The starting design was a 63-residue helical minibinder directed against an actinomycete protein of the polyketide cyclase / dehydrase and lipid transport family. All structures and binding outcomes described here came from computation, and none were measured.

Target sequence: MAKSYASAVVAATAERVWQVVRDFNGLPGWHPAIASSVIEDNRPSAEVGCVRYLTMRDGGSVRERLTVLDDLDKSYTYEMLEGPFPVRGYLATVRVFAITETDQAFVEWYAHYDAEGADEPDLDKTFSAGVFATGLTGLSRSMNG

Starting binder sequence: QSVEEEYLKNLANILFRHYPKFEEEKKKFRKEFDKLLDKEEYKKAYELMMKVKKKIKELEKKQ

Here is the predicted structure of the unmutated complex.
């Protein structure tokens, strides 16, 4: 079982950030590596069980199912159904916390997955830096631009 | 861009580590892949990667 993780402070309130990130279909609006997103079967994007079909700017595609949406905790969890990565049991979470001192947001993005041990360092770099950190930088820019 | 290039290089490393016996195919892939990255043709580089992986996987089954 491997884990990949990134976090960032976003100069916006946790509620404002949550309203952006909770839109499961909204990733292209703030994640610079994502070209498009479509919710399969015309399902609502906040409906647990819906699947987003993502196209990355490099042309790769990923299908991900929303498994938990928790507005009280400001978190959602999803699983990867298909993608180019040699992983199994990929389960990821985006979580937003209020920083009460500054009224800013602390955002975590992480995943757990099974992979060959030899692949784990490169997969961790791919997910933590290439996907999560890149996305959180884009989120911060979208909230302040 | 450097983010896309680094991502693609890293994914290629991951995918082709599992096929140690196909050095000729991997060398041919890397040569063309690097040319596409130098031209910033990232979609083509990704497509090449997936095509070559499929070919190597099929060749492995014949062995």
């Amino acid at each position: 079982m491997a884990k990949s993780y990134a976090s960032a402070v976003v100069a916006a309130t946790a509620e404002r950030v949550w309203q952006v990130v909770r839109d499961f279909n909204g990733l292209p609006g703030w994640h610079p590596a994502i070209a498009s997103s479509v919710i399969e079967d015309n399902r609502p994007s906040a409906e647990v069980g819906c699947v987003r079909y993502l196209t990355m700017r490099d042309g790769g595609s990923v299908r991900e199912r929303l498994t938990v949406l928790d507005d009280l905790d400001k978190s959602y969890t999803y699983e990867m159904l298909e993608g180019p990565f040699p992983v199994r049991g990929y389960l990821a979470t985006v979580r937003v916390f209020a920083i009460t001192e500054t009224d800013q947001a602390f955002v975590e993005w992480y995943a757990h997955y099974d992979a060959e041990g030899a692949d784990e360092p490169d997969l961790d770099k791919t997910f933590s830096a290439g996907v999560f950190a890149t996305g959180l930088t884009g989120l911060s820019r979208s909230m302040n631009g | 861009q450097s983010v896309e290039e680094e991502y693609l290089k890293n994914l290629a490393n991951i995918l082709f580590r599992h096929y140690p016996k196909f050095e000729e195919e991997k060398k041919k892939f890397r040569k063309e892949f690097d040319k596409l990255l130098d031209k910033e043709e990232y979609k083509k580089a990704y497509e090449l990667m997936m095509k070559v992986k499929k070919k190597i996987k099929e060749l492995e089954k014949k062995q």

The binder sat on the target through its first and third helices. Along the first, Tyr7, Leu11 and Ile14 covered a largely nonpolar surface that included the target's Pro84–Phe85–Pro86 loop, and Leu8 touched target Asp58. Further along, Arg17 and His18 met an acidic target helix carrying Asp119 and Asp122. From the third helix, Lys43 reached target Asp58, and Tyr46 lay across target Gly59, Gly60 and Pro84. Each new design was made from, and compared with, the best one so far, called the baseline.

The first design combined Tyr7Gly, Leu11Ile and Tyr46Phe. Tyr7 had rested on the target's Met56, Phe85 and Thr126, Leu11 on Pro84 and Phe85, and Tyr46 on Gly59, Gly60 and Pro84. With these swapped in, the binder ended up weaker in the prediction. It could not be placed reliably on the target. Losing a ring, adding a branch near the backbone and removing a hydroxyl could each have contributed.

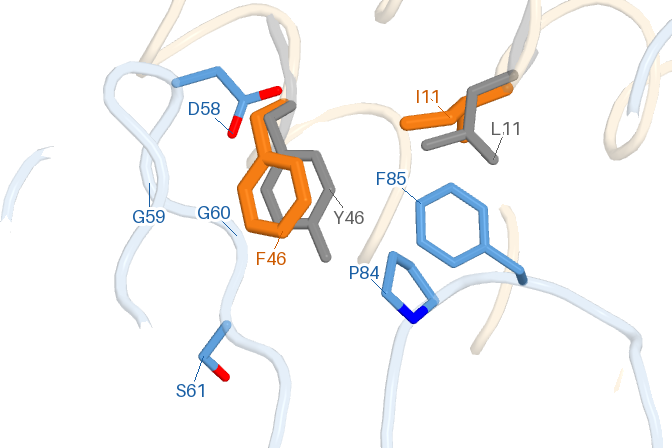
Tyr46Phe and Leu11Ile, laid onto the earlier design's pose near target Gly59, Gly60, Pro84 and Phe85, with old side chains gray, new ones orange and target residues blue. The close-ups each come from a single predicted structure, whose polar contacts are dashed; only those that persist from model to model count as bonds in the text.

Next came Glu4His, Leu11Pro and Leu15Ser. Glu4 had no consistent partner, Leu11 lay against the target's Pro84 and Phe85, and Leu15 grazed Pro84 and Pro86. For this variant, the predicted strength of binding shrank. No dependable binding mode emerged. Proline lacks the backbone hydrogen that a helix needs, so it may have distorted the first helix, although the other mutations could also have mattered.

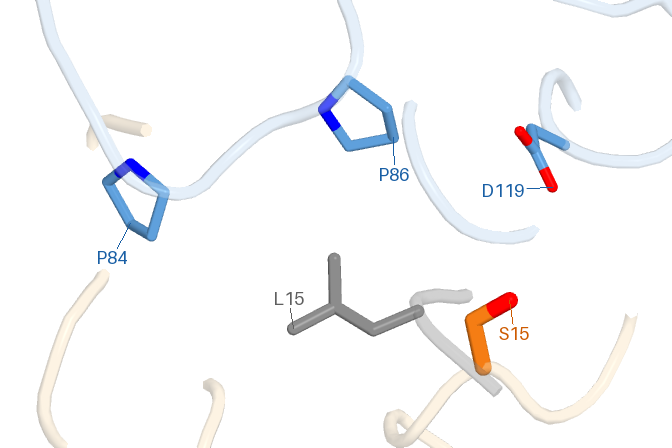
Leu15Ser, laid onto the earlier design's pose near target Pro84, Pro86 and Asp119.

Another design carried Leu11Met, Ile14Val and His18Pro. Leu11 had covered target Pro84 and Phe85, while Ile14 touched Pro86, Asp119, Asp122 and Leu123. His18 had contacted Glu116 and hydrogen-bonded to Asp119. Against the baseline, the computed result was worse. The pose was uncertain, perhaps because two nonpolar contacts were reshaped while proline removed a hydrogen-bonding side chain and strained the helix.

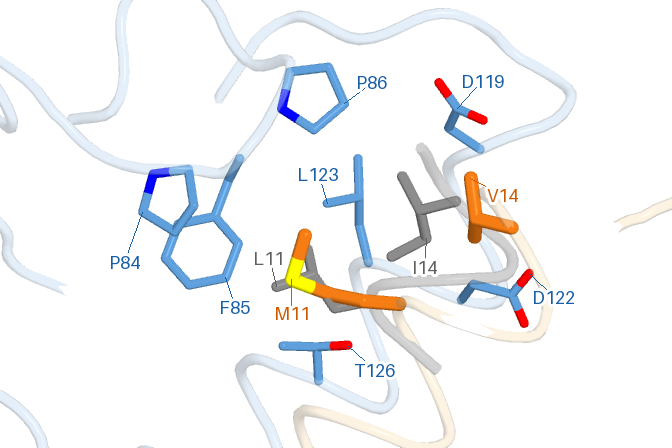
Ile14Val and Leu11Met, laid onto the earlier design's pose near target Pro84, Phe85, Pro86 and Leu123.

Tyr7Leu, Tyr19Trp and Lys28Glu were then made together. Only Tyr7 had steady contacts, with the target's Met56, Phe85 and Thr126. As a variant of the baseline, this was predicted to be a stronger binder, and it became the new baseline. Leu7 now sat against target Gly130, while Trp19 and Glu28 made no lasting contact. Binder Val3 gained target Thr134, and Glu4 gained Arg57 and Asp58, whereas Ile14 lost Asp119 and Lys43 lost Asp58. The smaller side chain at position 7 may have let the start of the helix settle closer, but the gain could not be assigned to any one mutation.

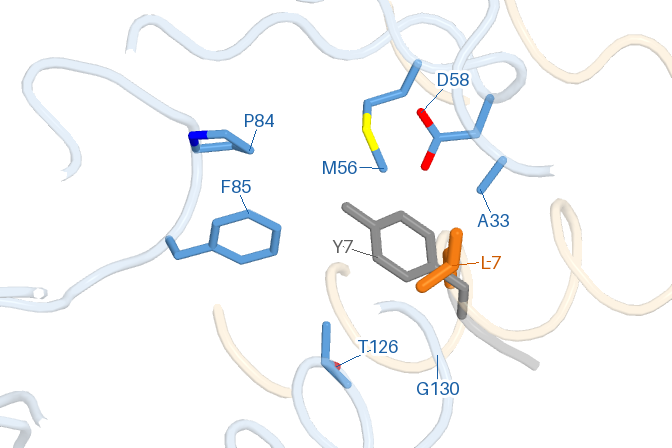
Tyr7Leu, with target Met56, Phe85, Thr126 and Gly130.

Asn10Arg lengthened a side chain that had touched the target's Lys125. If tested, it would be expected to come out behind the baseline. Arg10 reached both Lys125 and Thr126, and Ile14 regained Asp119, so added contact was no guarantee of improvement. A bulky, positively charged group was probably a poor neighbor for the target's lysine.

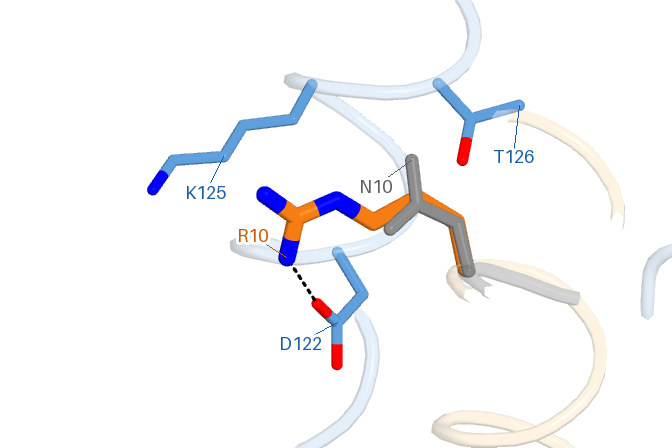
Asn10Arg, with target Asp122, Lys125 and Thr126.

Asn10Gly removed the same side chain from beside target Lys125. Evaluated for its predicted effect on binding, it was called favorable and was carried forward. Gly10 only brushed Thr126, but binder Ile14 gained contact with target Phe85. Glycine usually costs a helix some stability, yet together with the arginine result this suggested that clearance was worth more here.

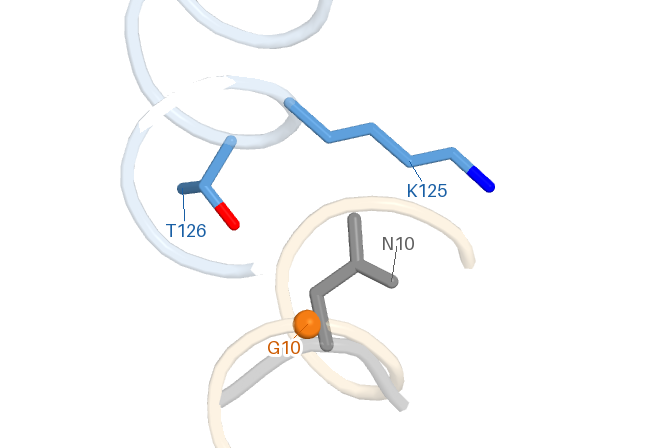
Asn10Gly, with target Lys125 and Thr126.

Tyr46Ile replaced the ring that by then spanned the target's Asp58, Gly59, Gly60 and Pro84. With isoleucine swapped in, the binder ended up far weaker by prediction. Its position on the target was no longer well defined. Glycines leave the backbone exposed, forming a surface that a flat ring can probably cover much better than a short, branched side chain.

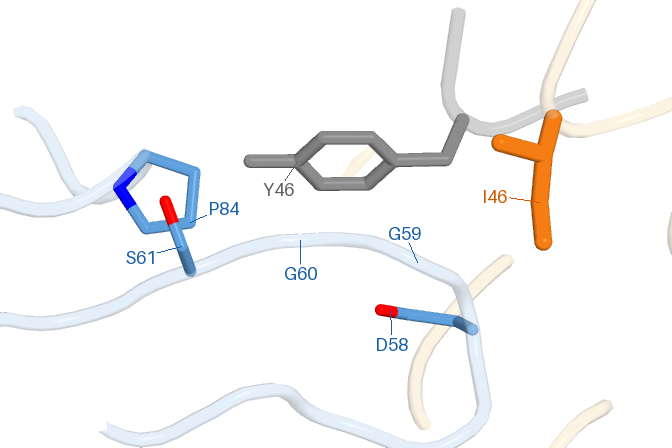
Tyr46Ile, with target Asp58, Gly59, Gly60 and Pro84.

Ile14Ala shortened the residue lying among the target's Phe85, Pro86, Asp119, Asp122 and Leu123. For this variant, the computed strength of binding fell sharply. No trustworthy pose was found. Isoleucine had bridged the target's loop and its neighboring helix, and a methyl group likely left that space unfilled.

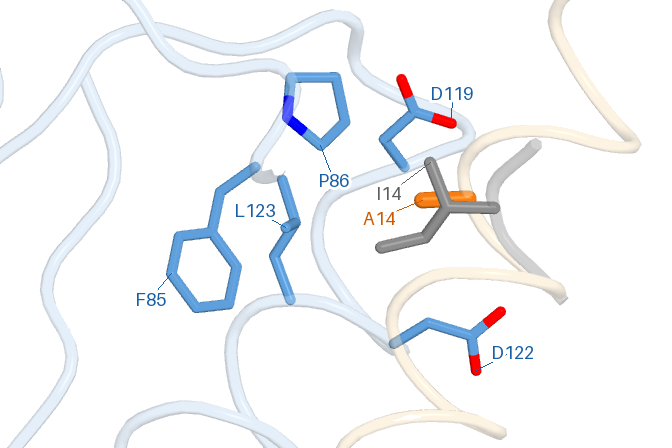
Ile14Ala, with target Phe85, Pro86, Asp119, Asp122 and Leu123.

Leu11Phe, Tyr46Trp and Lys53His changed three residues around target Pro84. Leu11 had also touched Phe85, Tyr46 had covered Asp58 through Gly60, and Lys53 had only skimmed Gly83 and Pro84. Relative to the baseline, the prediction was much worse. The complex could not be modelled with confidence. Larger rings may have crowded the loop, though the mutations were not separated.

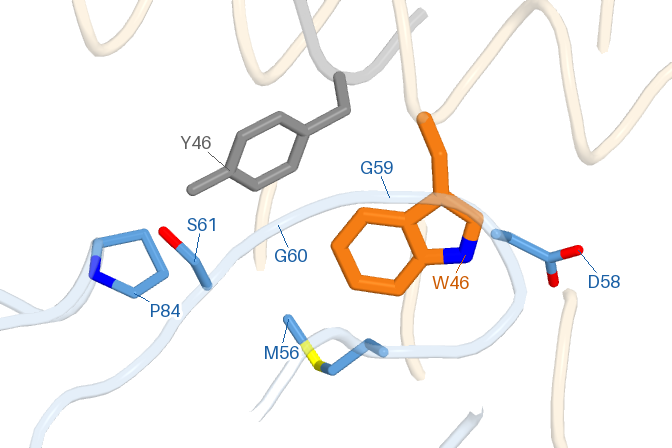
Tyr46Trp, with target Met56, Asp58, Gly59, Gly60 and Pro84.

Tyr46Leu put another aliphatic residue in place of the ring over target Asp58, Gly59, Gly60 and Pro84. This version of the baseline was predicted to be a far weaker binder. Leu46 kept Asp58 and Gly59 but no longer reached Gly60 or Pro84. As with isoleucine, being hydrophobic seemed insufficient without the reach and flat face of tyrosine.

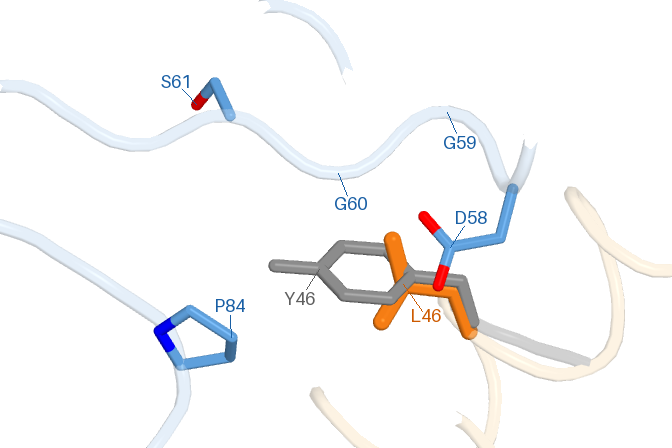
Tyr46Leu, with target Asp58, Gly59, Gly60 and Pro84.

The next design joined Asn13Val, Arg17Leu and Lys53Arg. Asn13 had lightly touched target Asp122, and Lys53 had grazed Gly83 and Pro84. Arg17 had formed salt bridges with Asp119 and Asp122 and had rested on Ala118, hydrogen-bonding to its backbone. In a test, this design would be expected to fall well behind the baseline. Its placement was unreliable. Leucine could make none of those polar bonds, which made it a plausible but unproven cause.

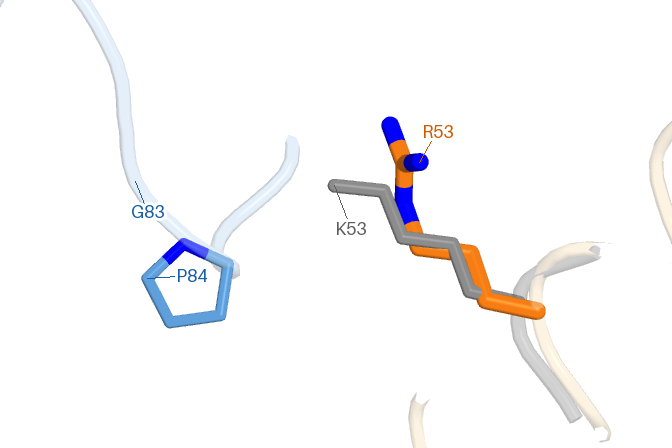
Lys53Arg, laid onto the earlier design's pose near target Gly83 and Pro84.

Leu8Val trimmed a side chain that leaned on target Asp58. The computed verdict on its binding was strongly unfavorable. Val8 kept only a glancing contact with Asp58. Shorter reach and valine's lower preference for helices may both have mattered, since the contact change alone looked small for such a loss.

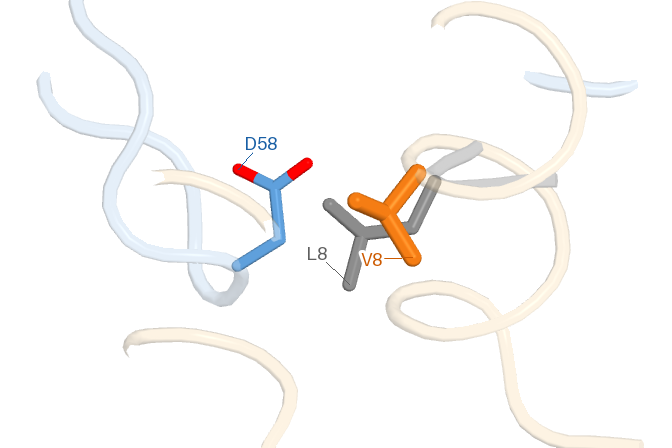
Leu8Val, with target Asp58.

Phe22Asn altered a binder loop residue that had no steady contact with the target. Swapping it in gave a far stronger predicted binder, which became the baseline. Asn22 made no lasting contact either, but the third helix engaged more fully. Binder Met50 and Lys53 now pressed against target Pro84, and Lys53 hydrogen-bonded to the backbone of Gly83. The effect appeared to be indirect, perhaps a change in the loop that let the helices sit differently.

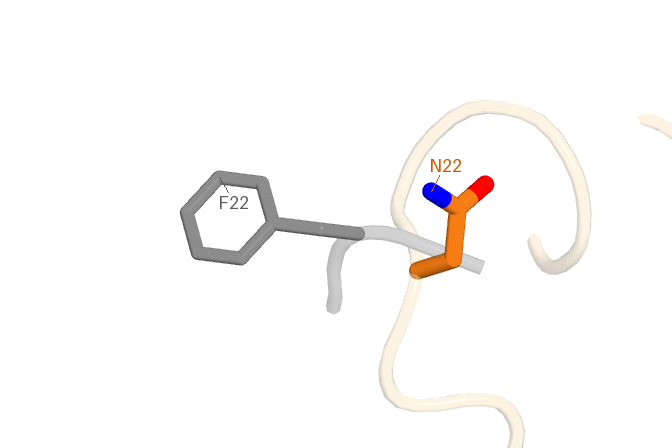
Phe22Asn, with no target residue close enough to be drawn.

Arg17Tyr exchanged the side chain that bonded to the target's Ala118 backbone, Asp119 and Asp122. For this variant, predicted binding strength dropped steeply. No convincing pose remained. Like the earlier leucine, tyrosine carries no positive charge, and this single mutation supported the idea that the acidic patch needed one.

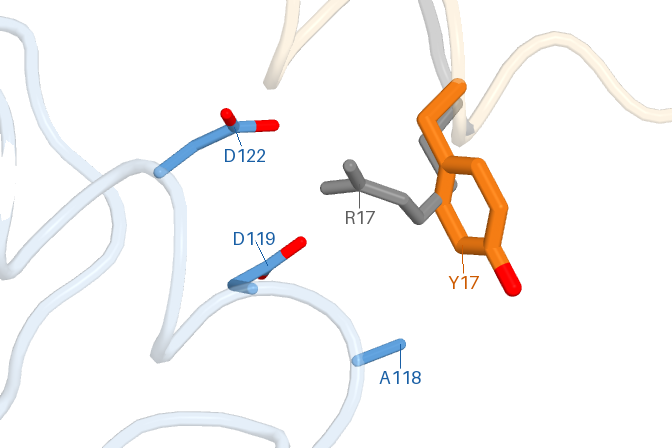
Arg17Tyr, with target Ala118, Asp119 and Asp122.

Val3Pro changed a residue that by then touched the target's Pro32, Ala33 and Thr134. Set against the baseline, its computed binding was about equivalent, and Val3 was retained. Pro3 kept the same partners, and binder Glu6 gained target Gly130. Proline was probably tolerated because the first turn of a helix does not need the backbone hydrogen it lacks.

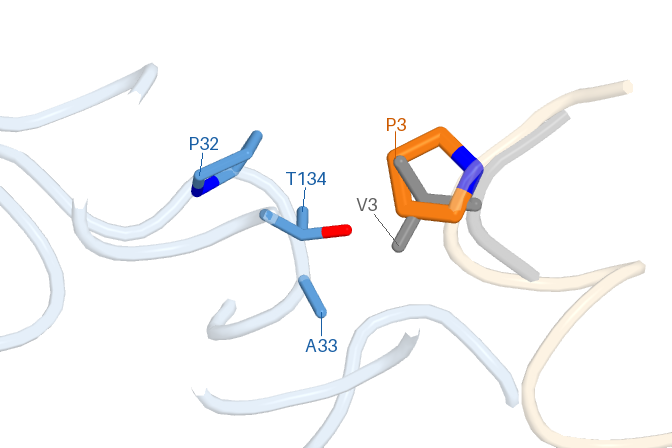
Val3Pro, with target Pro32, Ala33 and Thr134.

Leu7Tyr and Gly10Asn restored two starting residues, alongside Leu15Phe. Leu7 had sat on target Gly130, while Gly10 had brushed Thr126 and Leu15 had brushed Pro86. As a variant of the baseline, this was modelled as a much weaker binder. Tyr7 contacted Met56, Asp58, Phe85 and Thr126, Asn10 hydrogen-bonded to Thr126, and Phe15 grazed Pro84. Elsewhere, Val3 lost Pro32, Ile14 lost Asp119, and Lys53 lost its hydrogen bond to Gly83. The added bulk may have shifted the binder out of its seat, though no single mutation could be blamed.

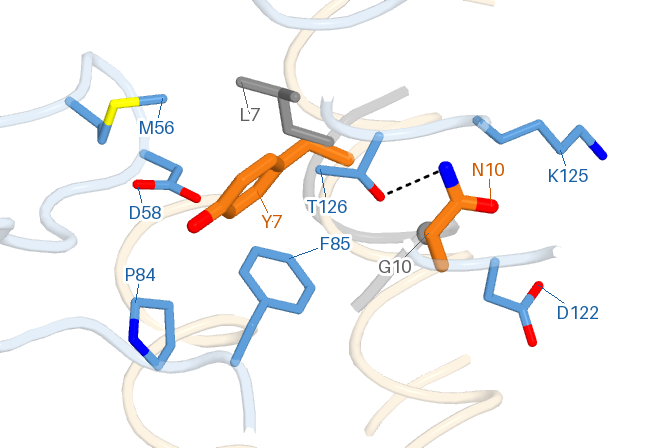
Leu7Tyr and Gly10Asn, with target Met56, Asp58, Phe85 and Thr126.

The best design overall therefore carried Tyr7Leu, Asn10Gly, Tyr19Trp, Phe22Asn and Lys28Glu. It was predicted to bind far better than the starting design, with a confidently modelled interface.

Final binder sequence: QSVEEELLKGLANILFRHWPKNEEEKKEFRKEFDKLLDKEEYKKAYELMMKVKKKIKELEKKQ

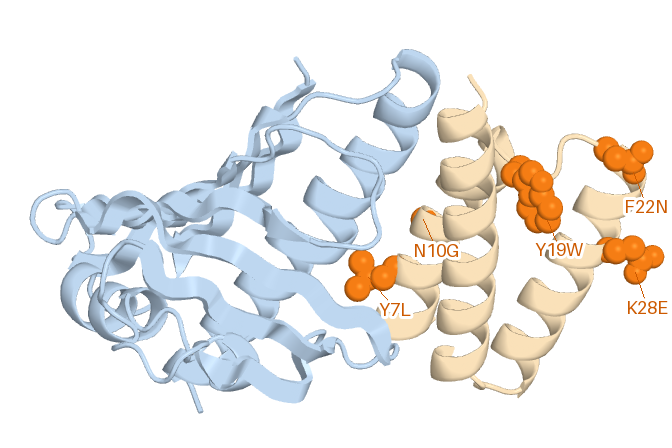
The whole final complex, with the target pale blue, the binder pale orange and side chains that differ from the start as orange spheres.

For this target, the predictions favored a binder that surrounded the Pro84–Phe85–Pro86 loop with well-fitted side chains. Leu11 and Ile14 supplied nonpolar bulk there, although position 11 was never varied alone, and Met50 and Lys53 joined from the third helix. Tyrosine was preferred at position 46 over the target's Gly59 and Gly60, leucine at position 8 against Asp58, and a positively charged arginine at position 17, beside His18, facing Asp119 and Asp122. Glycine suited position 10, and leucine at position 7 accompanied the better designs, with the caveat that it was never isolated. Position 3 accepted valine or proline, and asparagine at position 22 helped from outside the interface.

The predictions argued against shrinking Leu8 or Ile14, replacing Tyr46 with an aliphatic residue, removing the charge at position 17, or placing a large cation beside target Lys125. With less certainty, they also discouraged proline beyond the opening turn of the first helix and larger rings around target Pro84.